# Mutations in a minibinder against a Pseudomonas mobilization protein

The binder covered a largely helical surface of a Pseudomonas mobilization protein, where a patch of leucines and valines lay among charged and polar side chains. All structures and binding outcomes here came from computation, not experiment.

Target sequence: MQSKSVKKHLSDEIKATEAHVKSAKLEKTRALHTRKLDLLNSLQRYVERTASKEDALLADVVNDLLQSCGLLDKNKTFRDLGPADAAP

Starting binder sequence: SLEALIESKWAKANAEERDTLSLAAEFVASFLIPRPNNLKHAEIVIKTMKKQLKKYAKEADPDRLEFNKDEAEELKKRLKKTEKEVKAAKAAHQ

Modelled complex:
């Protein structure tokens, strides 16, 4: 039984979004994919613990949304999503 | 709800900030990987993915049609994989 870690999921989304930036036919489409890419890079820095202040504010929004949906426990961050591990 | 949370947290956000946060909420609601050992979470994610695909299909703004098509293609692939993983997890145990 397998699931992707948050790091792997973010890496996959970043690669797909980079490809869409390059292949977009319309400027408005390219701009939207670029905006998504910027958000994903901020979240990746948060997961890798190199987030700026602005990145951390965005990550707080993501954590709040996940908690409000019932997908994340109140005292956790989305860095904790993925396969459970026996080690602390 | 997501919309209510956005309105309460960012009541004073400018239009660009609101657009950015709405895109982030779209990402969160649609794209996170379910955990195999939590069927309830996986079902919420699948339901959210299906809802988002319907939203992309009903898009009326011509400036978003190409972007939504790109996003729907990726989301369909992810939904198919997630449904397979949930079905396998149900067969093995919850």
């Amino acid at each position: 039984m397998q699931s992707k870690s948050v790091k792997k999921h973010l890496s996959d989304e970043i690669k797909a979004t980079e490809a869409h930036v390059k292949s977009a036919k319309l400027e408005k489409t390219r701009a939207l994919h670029t905006r998504k890419l910027d958000l994903l890079n901020s979240l990746q820095r948060y997961v890798e613990r190199t987030a700026s202040k602005e990145d951390a504010l965005l990550a707080d929004v993501v954590n709040d949304l996940l908690q409000s949906c019932g997908l994340l426990d109140k005292n956790k961050t989305f860095r904790d999503l993925g396969p459970a591990d026996a080690a602390p | 709800s997501l919309e209510a949370l956005i309105e309460s947290k960012w009541a004073k956000a400018n239009a660009e900030e609101r657009d950015t946060l709405s895109l982030a909420a779209e990402f969160v609601a649609s794209f996170l990987i379910p955990r195999p050992n939590n069927l309830k979470h996986a079902e919420i994610v699948i339901k959210t993915m299906k809802k988002q695909l319907k939203k992309y299909a009903k898009e009326a703004d011509p400036d978003r049609l190409e972007f939504n098509k790109d996003e729907a293609e990726e989301l369909k692939k992810r939904l198919k994989k997630t449904e397979k993983e949930v079905k396998a997890a149900k067969a093995a145990h919850q």

The 94-residue binder rested its first three helices mainly on the hydrophobic patch, while helix 4 reached target K28, H33 and K36. Each design was made from, and compared with, the best sequence so far, called the parent sequence. Mutations always refer to the binder.

## H41A

Binder H41, in helix 3, lay against target L71. According to the prediction, H41A made the binder worse at holding the target. A41 still touched L71, but a methyl group probably covered the leucine less fully than a ring. The mutation was dropped.

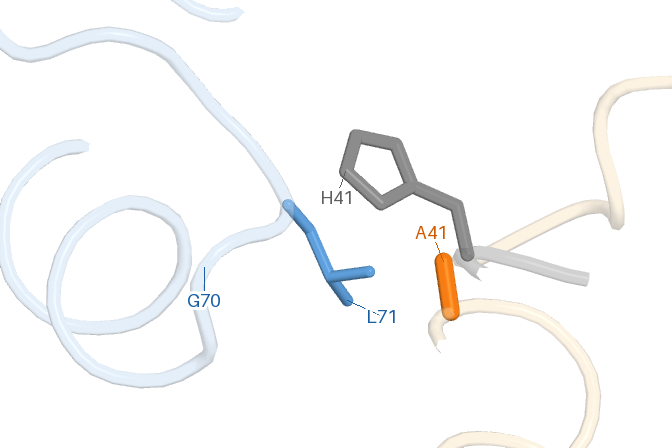
H41A beside target G70 and L71, with the old side chain in gray, the new one in orange and target residues in blue. In every panel, a dashed line is a polar contact in that particular model; only those that persist from model to model count as bonds in the text.

## F31D and E71Q

Binder F31, in helix 2, had no stable contact, while E71, in helix 4, formed a salt bridge with target K36. Together, F31D and E71Q left the modeled complex about as stable as before. The binder shifted, D31 found no lasting partner, and Q71 hydrogen-bonded to K36, perhaps compensating for the lost salt bridge. Neither mutation was kept.

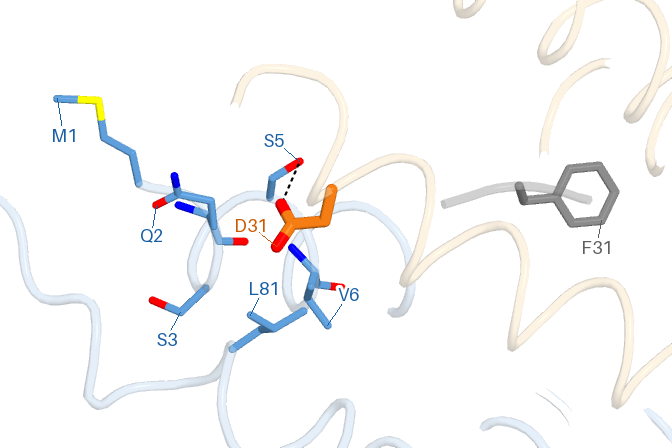
F31D near target S3, V6 and L81, with the old binder overlaid on the new pose.

## F27Y and N37Y

Binder F27, in helix 2, contacted target L40 and L43, whereas loop residue N37 had no regular partner. When F27Y and N37Y were modeled, the complex was destabilized. Y27 left those leucines for target L39, and Y37 reached target S3, L81 and G82. A hydroxyl may have suited the leucine patch poorly, although the mutations were not tested separately. Both were discarded.

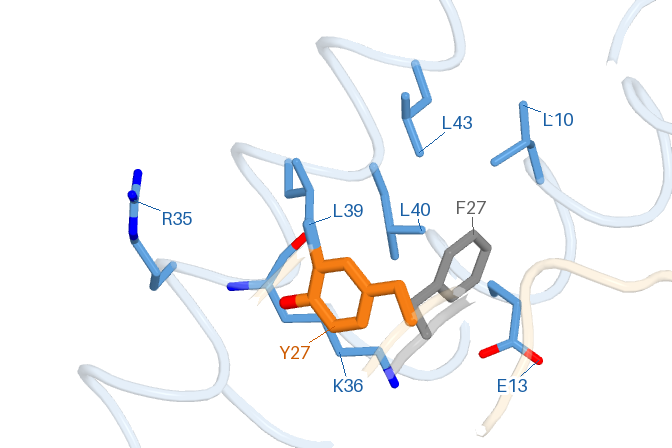
F27Y among target L39, L40 and L43.

## E71R

E71R reversed the charge of the helix 4 glutamate paired with target K36. Against the parent sequence, it likely lost on predicted binding and was rejected. R71 sat near K36, suggesting that repulsion had replaced attraction. This fitted the earlier tolerance of neutral glutamine, which could still accept a hydrogen bond.

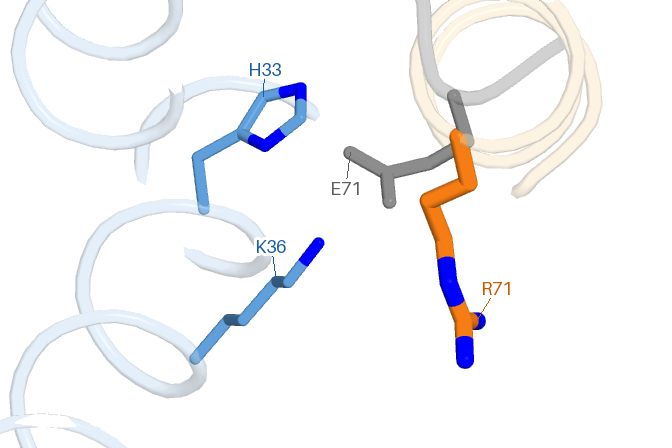
E71R beside target H33 and K36.

## K9L and E66K

Binder K9, in helix 1, formed a salt bridge with target D64. Binder E66, in helix 4, hydrogen-bonded to target T29 and the backbone of K25 and L26. The K9L and E66K variant was predicted to bind less strongly than the parent sequence. L9 made no persistent contact, and K66 merely rested against T29. Either loss of polar pairing could have been responsible, and neither mutation was retained.

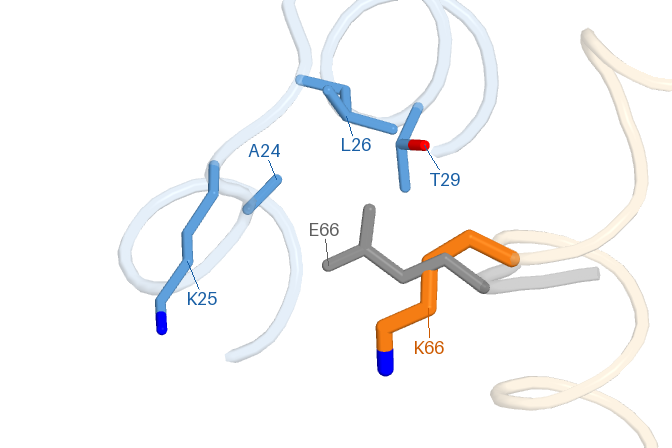
E66K near target K25, L26 and T29.

## P34R

Binder P34, in the loop after helix 2, only grazed target S3. For P34R, the computed result was poorer binding. R34 reached target K4 and H9, but the binder moved, and its L2 and L5 lost target L65. Removing a rigid proline or bringing a positive charge toward K4 may have unsettled the arrangement. Proline stayed.

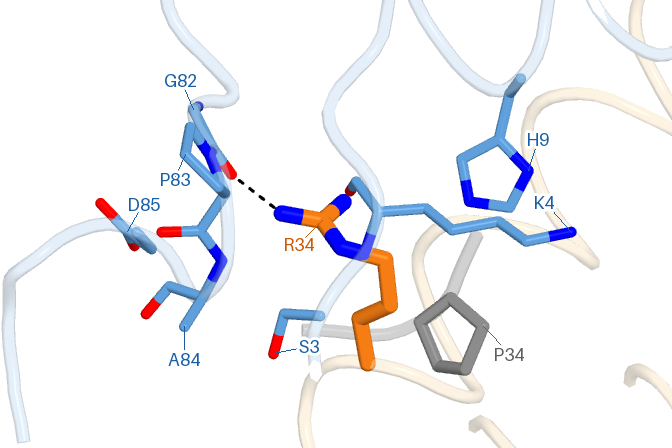
P34R near target S3, K4 and H9.

## L21M and R35N

Binder L21, in helix 2, brushed target V61, and loop residue R35 brushed target D80, L81 and G82. According to the prediction, L21M with R35N made the binder no better or worse at holding the target. M21 settled against V61, while N35 only skimmed target P83 and A84. Preserving hydrophobic character at one position and exchanging marginal contacts at the other plausibly changed little. The parent sequence stood.

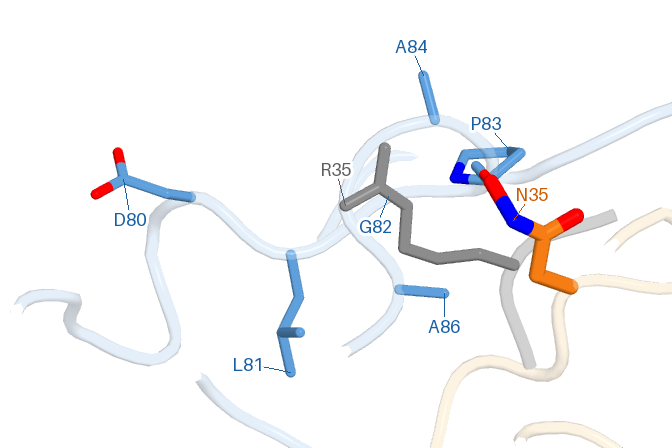
R35N beside target residues D80 to A84.

## K76E

Binder K76, in helix 4, had no sustained contact with the target. K76E stabilized the modeled complex and was carried into the parent sequence. E76 made no sustained contact either, although binder I6 now met target L65. The contacts offered no direct explanation; an effect on overall charge or on the binder's own helices was possible.

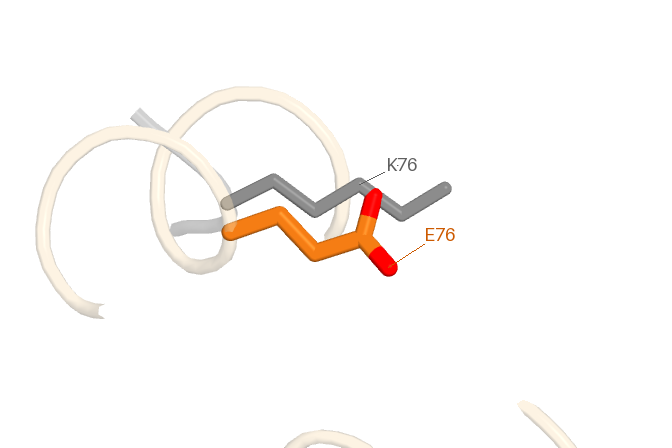
K76E, with no target residue close enough to be drawn.

## I44S and R78L

Binder I44, in helix 3, lay on target L71, and R78, in helix 4, now lightly touched target H9 and E13. When I44S and R78L were modeled, the complex was destabilized. Neither new residue held a contact, the binder shifted, and helix 1 lost contacts with target D64 and L65. Losing hydrophobic cover for L71 was a plausible cause, but R78L could also have contributed. Both were dropped.

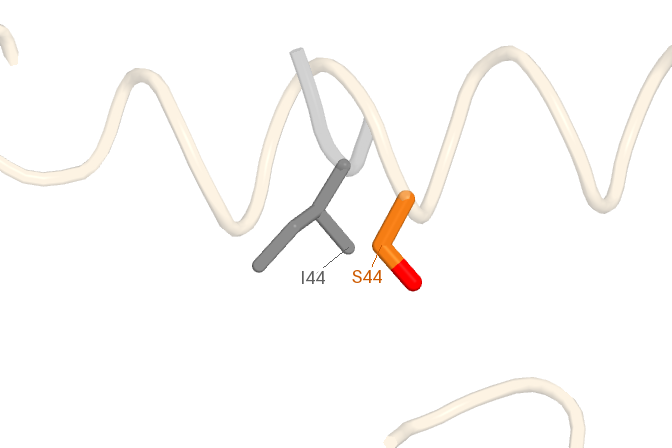
I44S, with the old binder overlaid on the new pose and no target residue close enough to be drawn.

## H41E

H41E placed an acid at the helix 3 position where histidine met target L71. Against the parent sequence, it likely lost on predicted binding. E41 still reached L71, but binder F31 lost target L43. Taken with H41A, this suggested that the leucine favored the histidine ring over a very small or negatively charged neighbor. Histidine was retained.

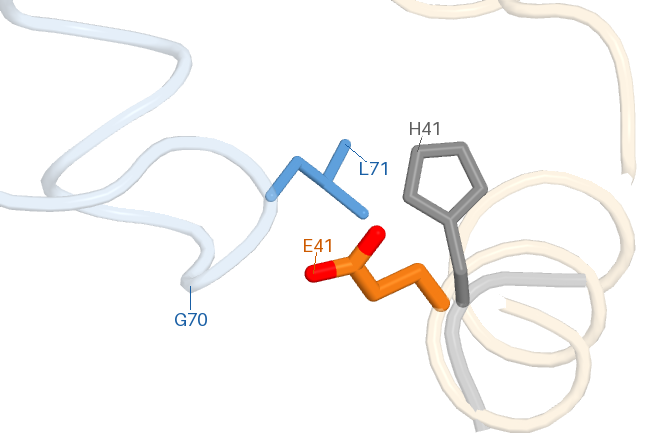
H41E beside target G70 and L71.

## F31E

In this parent sequence, binder F31 in helix 2 sat against target L40 and L43. The F31E variant was expected to bind less strongly and was not kept. E31 gained a salt bridge with target K36 and a backbone hydrogen bond to H9, but left the leucines and approached the negative charge of target E13. The lost packing and repulsion probably outweighed the gains. Aspartate may have been tolerated earlier because F31 then had no stable contact to lose.

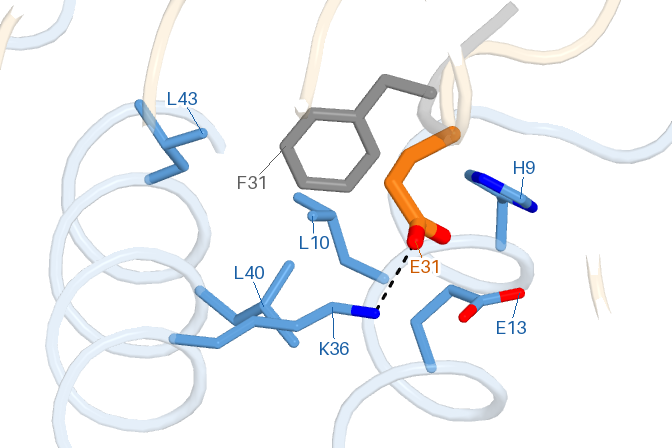
F31E among target H9, E13, K36, L40 and L43.

## R35F

Binder loop residue R35 made only a glancing contact with target L81. For R35F, the computed result was poorer binding. F35 scarcely reached target L71, and binder K9 lost its packing against target D64. Unlike the polar asparagine tolerated earlier alongside L21M, the ring may have added exposed hydrophobic surface with little to bury it against. Arginine remained.

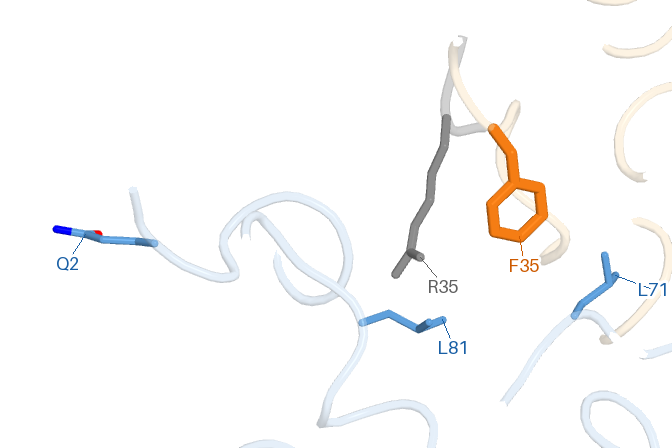
R35F near target Q2, L71 and L81.

## N38M and E43K

Neither binder N38, in the loop before helix 3, nor E43, within that helix, had a consistent target contact. According to the prediction, N38M with E43K made the binder far better at holding the target, and both entered the parent sequence.

M38 lay against target L71, while K43 remained without a partner. The binder repositioned, bringing its K9 and L21 onto target V61 and its L23 onto target K36, although binder L2 lost target L65. Methionine's flexible, nonpolar side chain plausibly suited L71, but its contribution could not be separated from that of E43K.

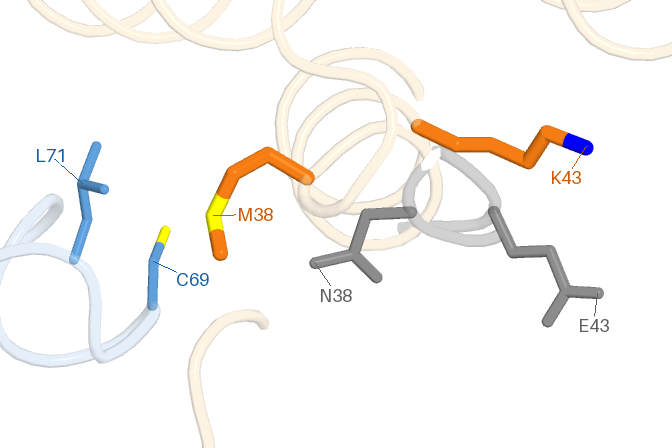
N38M and E43K with target C69 and L71, the old binder overlaid on the new pose.

## A15S and P34D

Binder A15, in helix 2, had no regular contact, and loop residue P34 now rested on target S3. A15S with P34D left the modeled complex essentially as stable as before. S15 remained unengaged, while D34 made backbone hydrogen bonds with target S3 and K4, and binder R35 lost S3. An acid may have suited the neighborhood of K4 better than arginine had, but the pair brought no net gain and was not adopted.

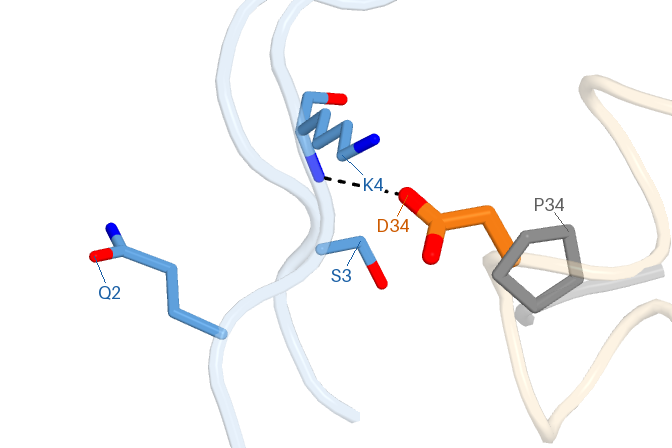
P34D beside target Q2, S3 and K4.

## L21A and H41N

Binder L21, in helix 2, now contacted target V61, and H41, in helix 3, contacted target C69. When L21A and H41N were modeled, the complex was greatly destabilized. A21 only grazed target L65, and N41 moved to target L71. The binder shifted, and its D19 lost the salt bridge with target R35. Shrinking both side chains probably weakened their support on the hydrophobic patch, in unknown shares. Both mutations were rejected.

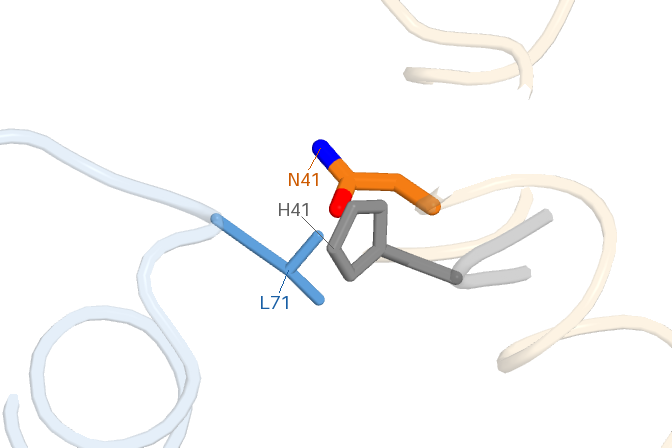
H41N beside target L71, with the old binder overlaid on the new pose.

## K9A and F27M

Binder K9, in helix 1, touched target V61 and paired with D64, while F27, in helix 2, nestled among target H9, L10, L40, L43 and V62. Against the parent sequence, K9A with F27M likely lost by a wide margin on predicted binding. A9 had no lasting contact, and M27 kept only L10. Losing the salt bridge, the aromatic packing or both could have explained the decline. Neither mutation was kept.

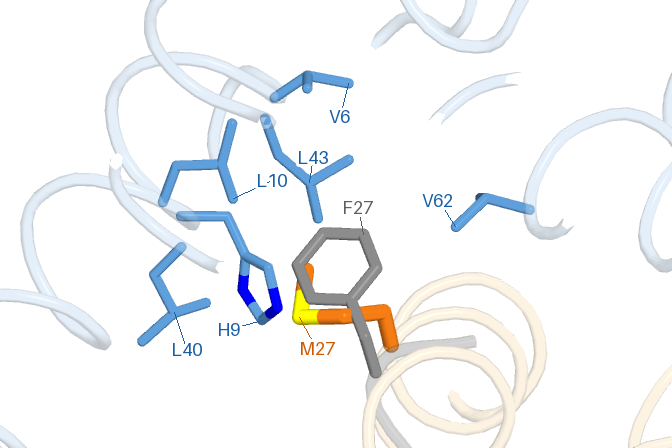
F27M among target H9, L10, L40, L43 and V62.

## The final design and what the target favored

The best design carried N38M, E43K and K76E. It was predicted to bind far better than the starting binder, with a confidently modeled interface.

Final binder sequence: SLEALIESKWAKANAEERDTLSLAAEFVASFLIPRPNMLKHAKIVIKTMKKQLKKYAKEADPDRLEFNKDEAEELEKRLKKTEKEVKAAKAAHQ

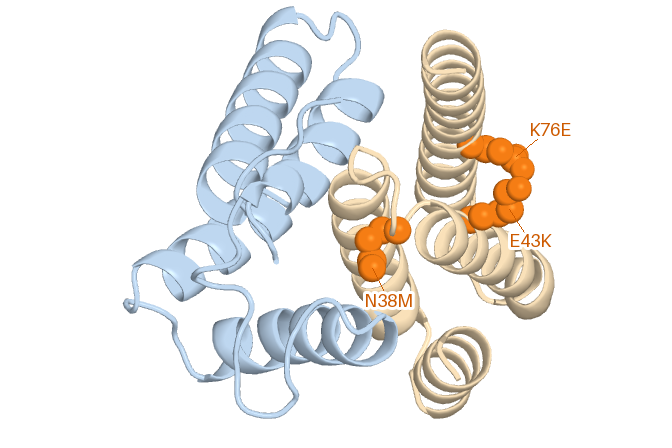
The final complex, with the target in pale blue, the binder in pale orange and side chains that differ from the start as orange spheres.

The predictions favored substantial nonpolar side chains across the target's hydrophobic patch: phenylalanines at binder positions 27 and 31, leucine or methionine at 21 against target V61, and methionine at 38 with histidine at 41 near target L71 and C69. Around the patch, they favored complementary charges, with binder K9 facing target D64, D19 facing target R35, and glutamate or possibly glutamine at 71 facing target K36. Binder K43 and E76 accompanied predicted gains without steady contacts of their own.

The predictions disfavored a positive charge at binder position 71, an acid replacing an engaged F31, arginine at 34, phenylalanine at 35 and every tested replacement of H41. Designs that altered K9, F27, I44 or E66 also fared worse, although each carried a second mutation.